The target was toluene-4-monooxygenase system protein D.

Target sequence: MKTVEKLEEGLVGPVLRGVDADIIDAVIAAAEIDNPDREVVVEDRGGYVRVHARGRFRLTRETMERILGRPFELRELEPSLSAFAGHVETGDEEWVWRLHTAAREG

Starting nanobody, numbered sequentially along the chain: EVQLVESGGGLVQPGGSLRLSCAASGFTFSTYPMGWFRQAPGQEREFVALIRSYTGKTDYSDSARGRFTISRDNAKNTVYLQMNSLKPEDTGVYFCAATLFLRARDARDYEYWGQGTQVTVSS

The predicted pose of the binder on its target:
């Protein structure tokens, strides 16, 4: 599980590095569908791209399949996923990034 | 309200050039692949070109490849179609459209549409 230090407070989501341009373009498009109540922030950092939302970022297998036009398993993200901000909970149908809770620290 | 507004159409002689523009508002332009379609009278809308939002990768119909160039300016929320070496068969109404699909050649893949701009290639 990869965590990026020094990400802006409150923004969570994947940090992608392009081995597969289709995956990167697809994650950016899927973010609009899977996070309709939140502003998606896309930041190019000169070799990787951050695709974030405040507090919670969700990505689903169903949406990725629709956008790519082919069967897709969320673990196929792993070669492009160099890091992420927040805590990620993974499953077969969705991955969700959330803020770390203060209760875990205290 | 989503709006796509095409401009730059007109009358041009064979072999000439035109540059179409499409100004977008009402959605997050920088996350949407954008495309151009054209429609001649009595025909269905025909795919011309698509450009992806982040990588800028492009796809062209066979008739457009080598003559037309799609481009975008995310800071201006605008997509362009540079059309060179125009032929009479390029005549039609050109539509700007937005999709979230990466390989979208079918008009039914596109969620938002402009009203179109007329391009006429004639002597």
């Amino acid at each position: 599980m990869k965590t990026v230090e020094k990400l802006e407070e409150g923004l969570v989501g994947p940090v992608l590095r392009g081995v597969d341009a289709d995956i990167i373009d697809a994650v950016i498009a899927a973010a609009e569908i899977d996070n309709p109540d939140r502003e998606v922030v896309v930041e190019d950092r000169g070799g990787y791209v951050r695709v974030h939302a405040r507090g919670r970022f969700r990505l689903t297998r169903e949406t990725m399949e629709r956008i790519l036009g082919r069967p897709f398993e969320l673990r196929e993200l792993e070669p492009s996923l160099s890091a992420f901000a927040g805590h990620v909970e993974t499953g077969d149908e969705e991955w969700v990034w959330r803020l770390h809770t203060a209760a875990r620290e205290g | 309200e989503v709006q796509l507004v095409e401009s730059g159409g007109g009358l041009v002689q064979p072999g000439g050039s035109l540059r179409l523009s499409c100004a977008a508002s009402g959605f997050t332009f920088s996350t949407y692949p954008m495309g151009w379609f054209r429609q001649a009278p009595g025909q269905e809308r025909e795919f011309v070109a698509l450009i992806r939002s982040y990588t800028g990768k492009t796809d062209y119909s066979d008739s457009a490849r080598g003559r037309f160039t799609i481009s975008r300016d995310n800071a201006k929320n605008t997509v362009y179609l540079q059309m060179n070496s125009l032929k009479p068969e390029d005549t039609g109404v050109y539509f700007c459209a937005a999709t979230l699909f990466l390989r979208a050649r079918d008009a039914r893949d596109y969620e938002y549409w402009g009203q179109g701009t007329q391009v006429t290639v004639s002597s």

All structures and binding effects described here came from computational prediction, and none was measured.

## Step 1: Position 53

Mutating the binder's serine 53 to asparagine, in the CDR2 loop, strengthened predicted binding. Ser53 had only grazed target Ile28, whereas Asn53 lay against target Asp25 and hydrogen-bonded to its backbone. The longer amide probably reached a partner that the hydroxyl could not. This variant became the reference, the design on which further mutations were made and judged.

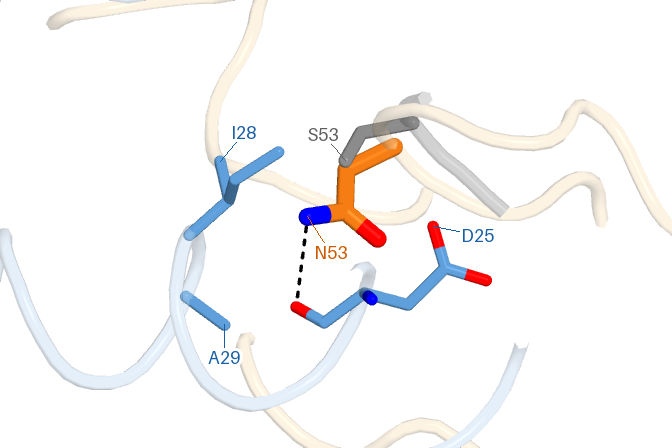
Serine 53 to asparagine, with the old side chain gray, the new one orange, and target Asp25, Ile28 and Ala29 blue. Each close-up shows one of several predicted models, with close polar atoms joined by dashes; the text follows the consensus of the predictions, so the two can differ.

## Step 2: Positions 53 and 54

Changing asparagine 53 to histidine and tyrosine 54 to isoleucine made predicted binding much weaker. In the reference, Tyr54 touched target Ile24, Ile28, Val42 and Val49 and hydrogen-bonded to Asp44. The variant could not be placed reliably, so its contacts were unknown and neither mutation could be singled out.

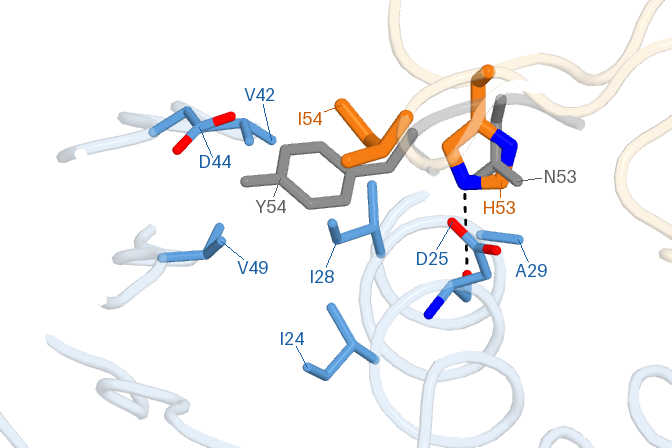
Asparagine 53 to histidine and tyrosine 54 to isoleucine, near target Asp25, Ile28 and Asp44.

## Step 3: Position 54

Predicted binding was also much weaker after mutation of tyrosine 54 to arginine. Arg54 formed salt bridges with target Asp25 and Asp44 but lost Val42, while binder Arg52 and Thr55 gave up some contacts. The new charge pairs apparently did not repay the disturbance to the loop.

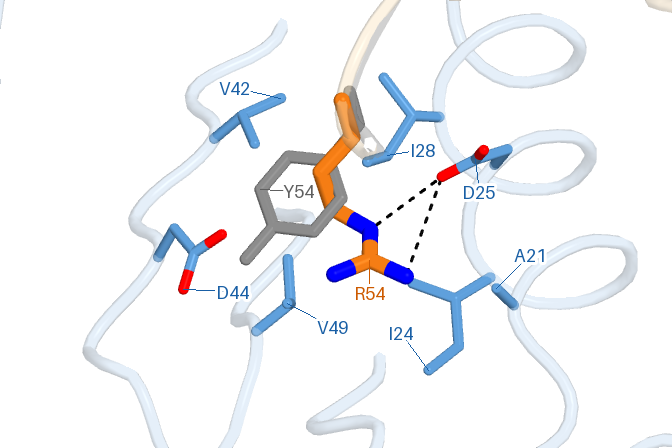
Tyrosine 54 to arginine, beside target Asp25, Val42 and Asp44.

## Step 4: Position 54

The mutation of tyrosine 54 to valine weakened predicted binding. The backbone hydrogen bond to target Asp25 survived, but packing shrank to Ile28 alone. Valine was probably too short to span this largely hydrophobic patch.

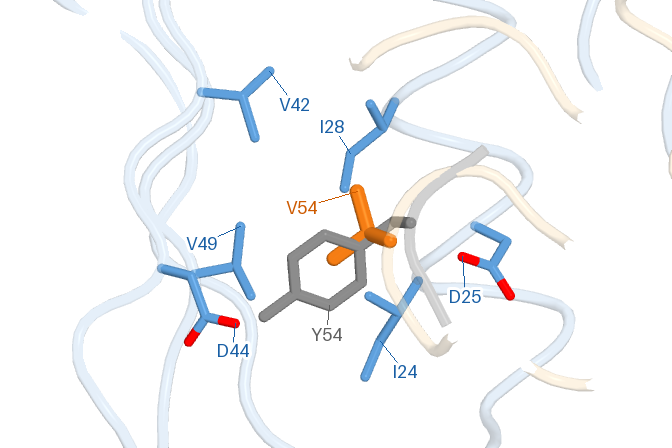
Tyrosine 54 to valine, with target Ile24, Ile28 and Val49.

## Step 5: Position 53

Converting asparagine 53 to proline gave much weaker predicted binding, and no dependable model of the complex emerged. Proline lacks the amide that bonded to target Asp25, and its ring may also have distorted CDR2.

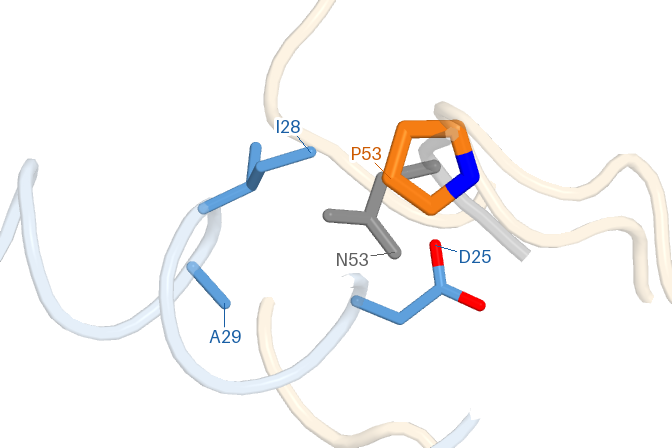
Asparagine 53 to proline, near target Asp25, Ile28 and Ala29.

## Step 6: Positions 52 and 54

Together, arginine 52 to tryptophan and tyrosine 54 to asparagine weakened predicted binding. Trp52 rested against target Ala21, Asp22 and Asp25 without arginine's salt bridges to the two aspartates, and Asn54 packed only against target Ile28. Binder Arg103 also traded its salt bridge with target Asp22 for a hydrogen bond to the Leu68 backbone. Either mutation could have been responsible.

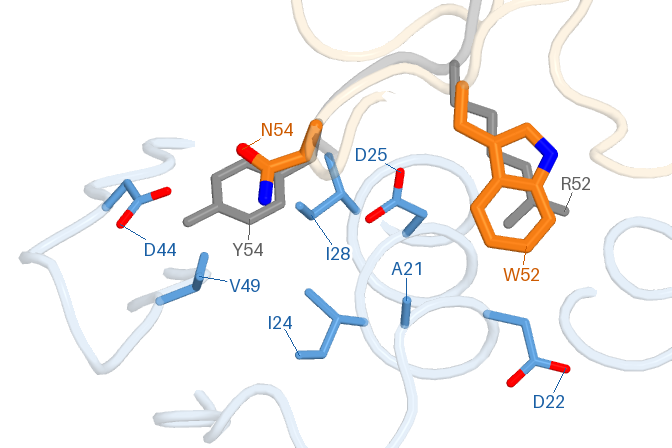
Arginine 52 to tryptophan and tyrosine 54 to asparagine, with target Asp22, Asp25 and Ile28.

## Step 7: Position 52

Predicted binding weakened on changing arginine 52 to tyrosine. Tyr52 touched target Asp22 and Asp25 and hydrogen-bonded to the former, but a neutral hydroxyl seemed a poor substitute for a positive charge beside two carboxylates.

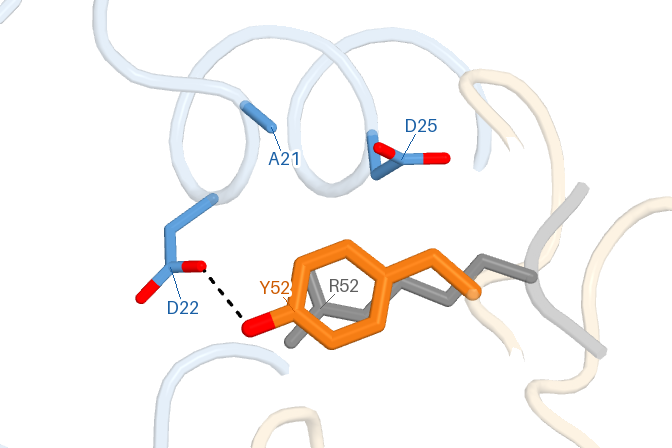
Arginine 52 to tyrosine, beside target Ala21, Asp22 and Asp25.

## Step 8: Position 54

Mutating tyrosine 54 to phenylalanine left predicted binding essentially unchanged. The ring kept all its packing partners and lost only the hydrogen bond to target Asp44, suggesting that the hydroxyl added little. The reference retained tyrosine.

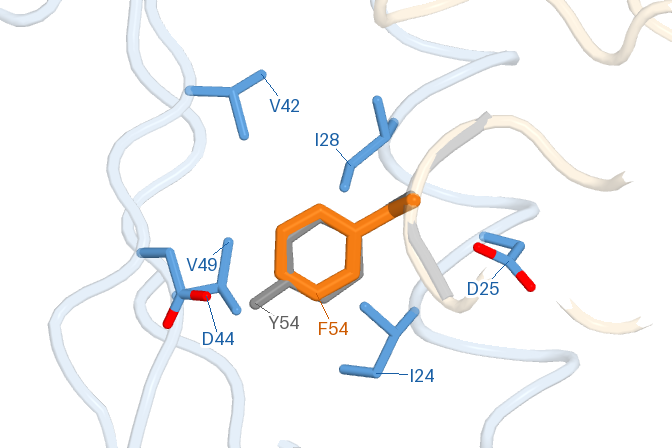
Tyrosine 54 to phenylalanine, with target Ile28, Val42 and Asp44.

## Step 9: Position 52

With the mutation of arginine 52 to asparagine, predicted binding became much weaker. A hydrogen bond to target Asp25 replaced both salt bridges. Binder Lys57 picked up a salt bridge to target Asp22, evidently without making up the loss.

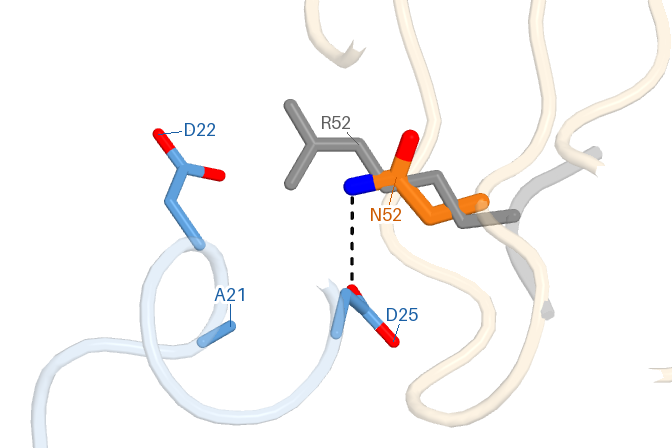
Arginine 52 to asparagine, near target Asp22 and Asp25.

## Step 10: Positions 31 and 54

Combining threonine 31 to isoleucine, in CDR1, with tyrosine 54 to glutamine produced stronger predicted binding. Thr31 had touched only target Ile28 in the reference, while Ile31 also reached Glu32 and Val40. Gln54 lost target Val42 but kept Ile24, Ile28, Val49 and the hydrogen bonds to Asp25 and Asp44. Binder Leu100 gained contact with target Glu32 as well.

Broader packing by isoleucine, with glutamine long enough to stand in for tyrosine, was a plausible explanation, although neither mutation was tested alone. Both entered the reference.

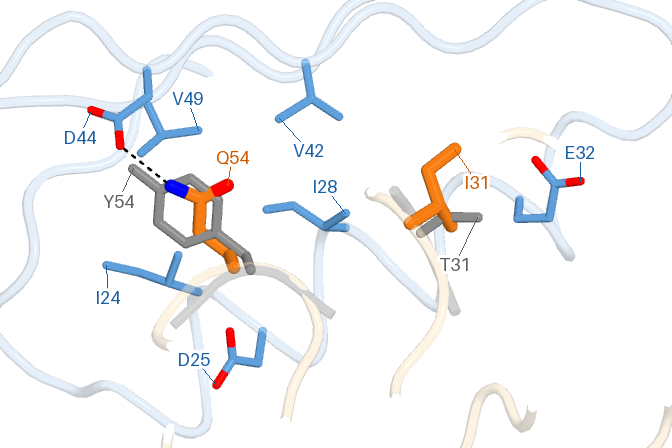
Threonine 31 to isoleucine and tyrosine 54 to glutamine, with target Ile28, Glu32 and Asp44.

## Step 11: Position 107

Changing alanine 107 to proline, in CDR3, made no appreciable difference to predicted binding. Neither residue touched the target consistently, and the reference kept alanine.

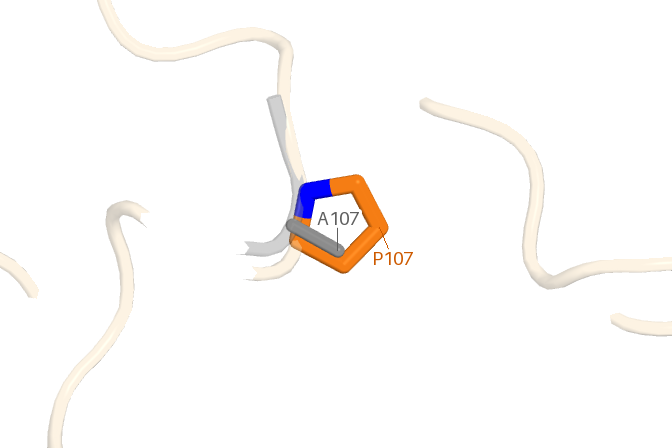
Alanine 107 to proline, with no target residue near enough to draw.

## Step 12: Position 101

Weaker predicted binding followed the mutation of phenylalanine 101 to arginine. The CDR3 ring had lain against target Arg66 and Ile67, whereas Arg101 made only a hydrogen bond to the Arg66 backbone. Binder Gln54 and Leu100 also lost contacts. Giving up packing while bringing like charges together probably explained the decline.

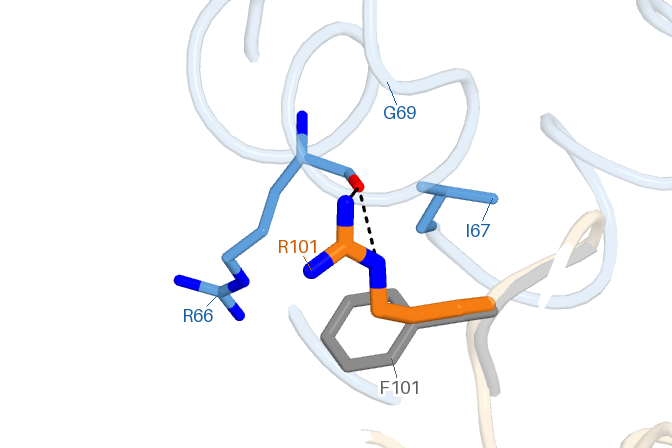
Phenylalanine 101 to arginine, beside target Arg66, Ile67 and Gly69.

## Step 13: Positions 32 and 102

Pairing tyrosine 32 to phenylalanine with leucine 102 to glutamate left predicted binding much weaker. Tyr32 had touched target Glu32, and Leu102 had nestled among target Asp22, Asp25, Ala26 and Ile67. A carboxylate there may have been repelled by the aspartates, but the variant's placement was uncertain and the two effects could not be separated.

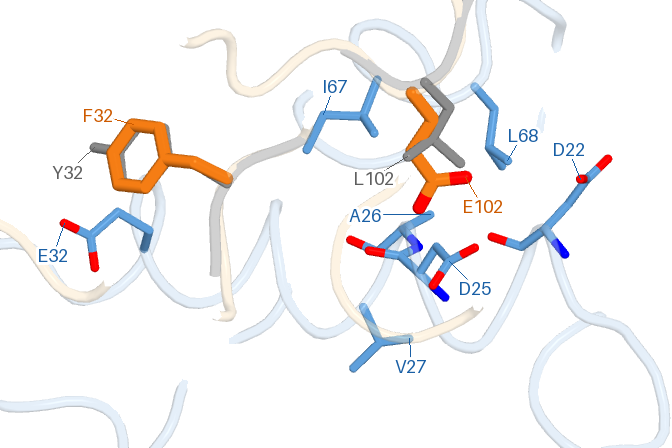
Tyrosine 32 to phenylalanine and leucine 102 to glutamate, overlaid on the reference pose near target Asp22, Asp25 and Glu32.

## Step 14: Position 101

Predicted binding held about level after mutation of phenylalanine 101 to glutamate. A salt bridge to target Arg66 replaced the ring's packing. Taken with step 12, this suggested that a complementary charge could compensate for the ring where a like charge could not. Phe101 stayed in the reference.

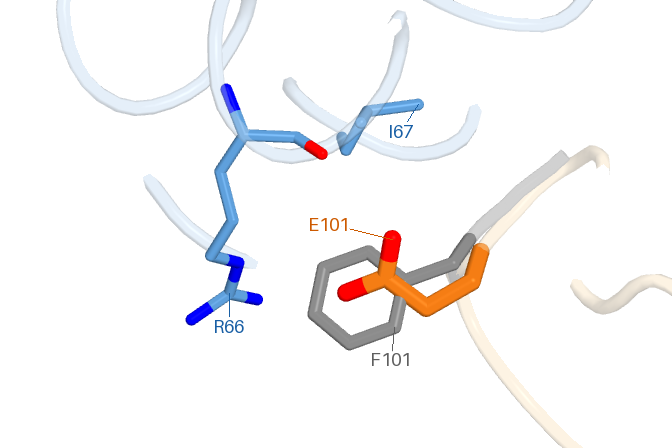
Phenylalanine 101 to glutamate, with target Arg66 and Ile67.

## Step 15: Positions 31 and 102

Mutating isoleucine 31 to arginine and leucine 102 to isoleucine weakened predicted binding. Arg31 left target Ile28 but gained a salt bridge to Glu32, contact with Val42 and a hydrogen bond to the Val40 backbone. Ile102 kept leucine's partners. Elsewhere, binder Gln54 lost target Val49, and binder Thr55 gained target Ile24. These mixed changes did not clearly explain the result.

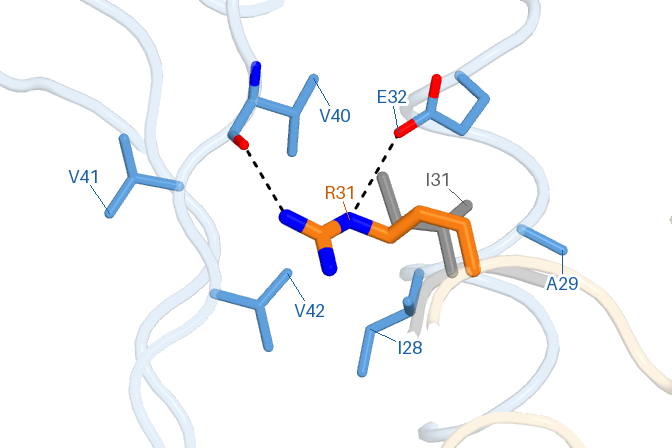
Isoleucine 31 to arginine, near target Ile28, Glu32 and Val40.

## Step 16: Position 52

The change of arginine 52 to methionine greatly weakened predicted binding. Met52 still leaned on target Asp25 but formed no salt bridges, implying that a long, flexible side chain was insufficient without the charge.

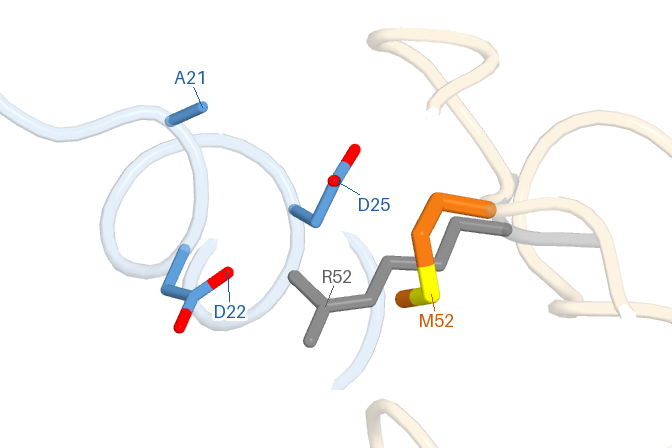
Arginine 52 to methionine, beside target Asp22 and Asp25.

## Step 17: Position 53

Returning asparagine 53 to serine made predicted binding much weaker. Ser53 merely brushed the target and lost the hydrogen bond to its Asp25 backbone, while binder Gln54 slipped off target Ile24 and Val49. Asparagine thus appeared to help position its neighbor too.

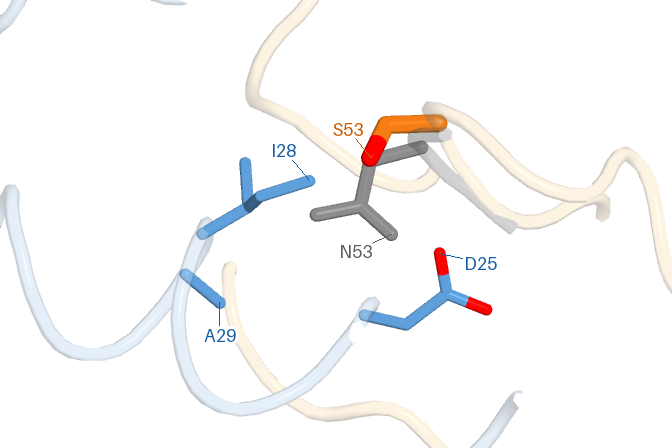
Asparagine 53 to serine, with target Asp25, Ile28 and Ala29.

## Step 18: Positions 55 and 107

Introducing threonine 55 to serine alongside alanine 107 to proline strengthened predicted binding. Ser55 kept threonine's hydrogen bonds to target Asp25 but shed its packing against Ala21 and Asp25, and Pro107 made no lasting contact. Binder Gln54 and Leu102 lost touch with target Ile24 and Asp22, respectively. Because proline alone had been neutral in step 11, serine was the likelier cause, though the contacts did not account for the gain. Both mutations were kept.

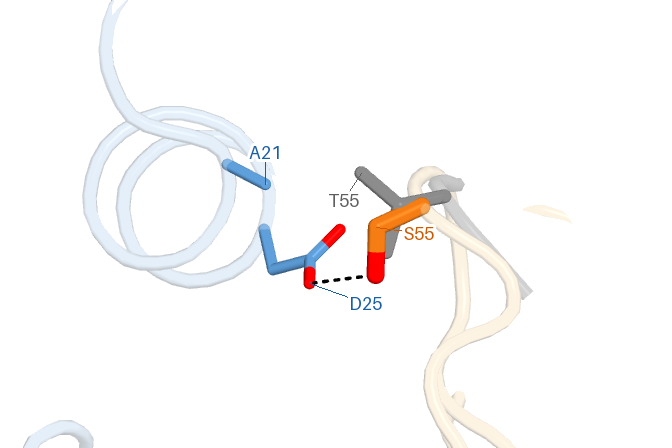
Threonine 55 to serine, near target Ala21 and Asp25.

## What the predictions favored

The step 18 variant ranked best overall, with much stronger predicted binding than the start and a confidently modelled interface. It carried Ile31, Asn53, Gln54, Ser55 and Pro107.

Final sequence: EVQLVESGGGLVQPGGSLRLSCAASGFTFSIYPMGWFRQAPGQEREFVALIRNQSGKTDYSDSARGRFTISRDNAKNTVYLQMNSLKPEDTGVYFCAATLFLRARDPRDYEYWGQGTQVTVSS

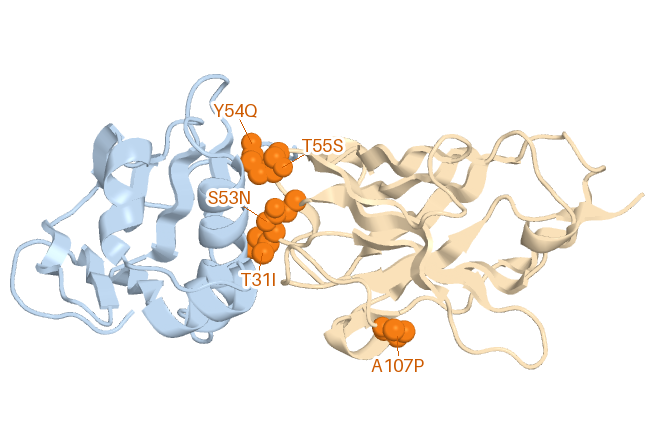
The final complex, with the target pale blue, the binder pale orange and side chains that differ from the start as orange spheres.

The predictions favored a CDR2 organized around target Asp25. Binder position 52 called for arginine to pair with target Asp22 and Asp25, position 53 for asparagine to reach the target backbone, and position 55 suited a small hydroxyl side chain. Position 54 accepted an aromatic ring or, alongside Ile31, glutamine, each long enough to reach target Val49 and Asp44.

Hydrophobic binder residues surrounded this polar center: Ile31 against target Ile28 and Val40, Leu100 against target Ala29 and Ile33, and Leu102 against target Ala26 and Ile67. Position 101 could meet target Arg66 with either phenylalanine or glutamate.

The predictions disfavored neutral replacements at binder position 52, serine or proline at 53, valine or arginine at 54, and arginine at 101. Glutamate at 102 was also suspect, although it was tested only in a pair.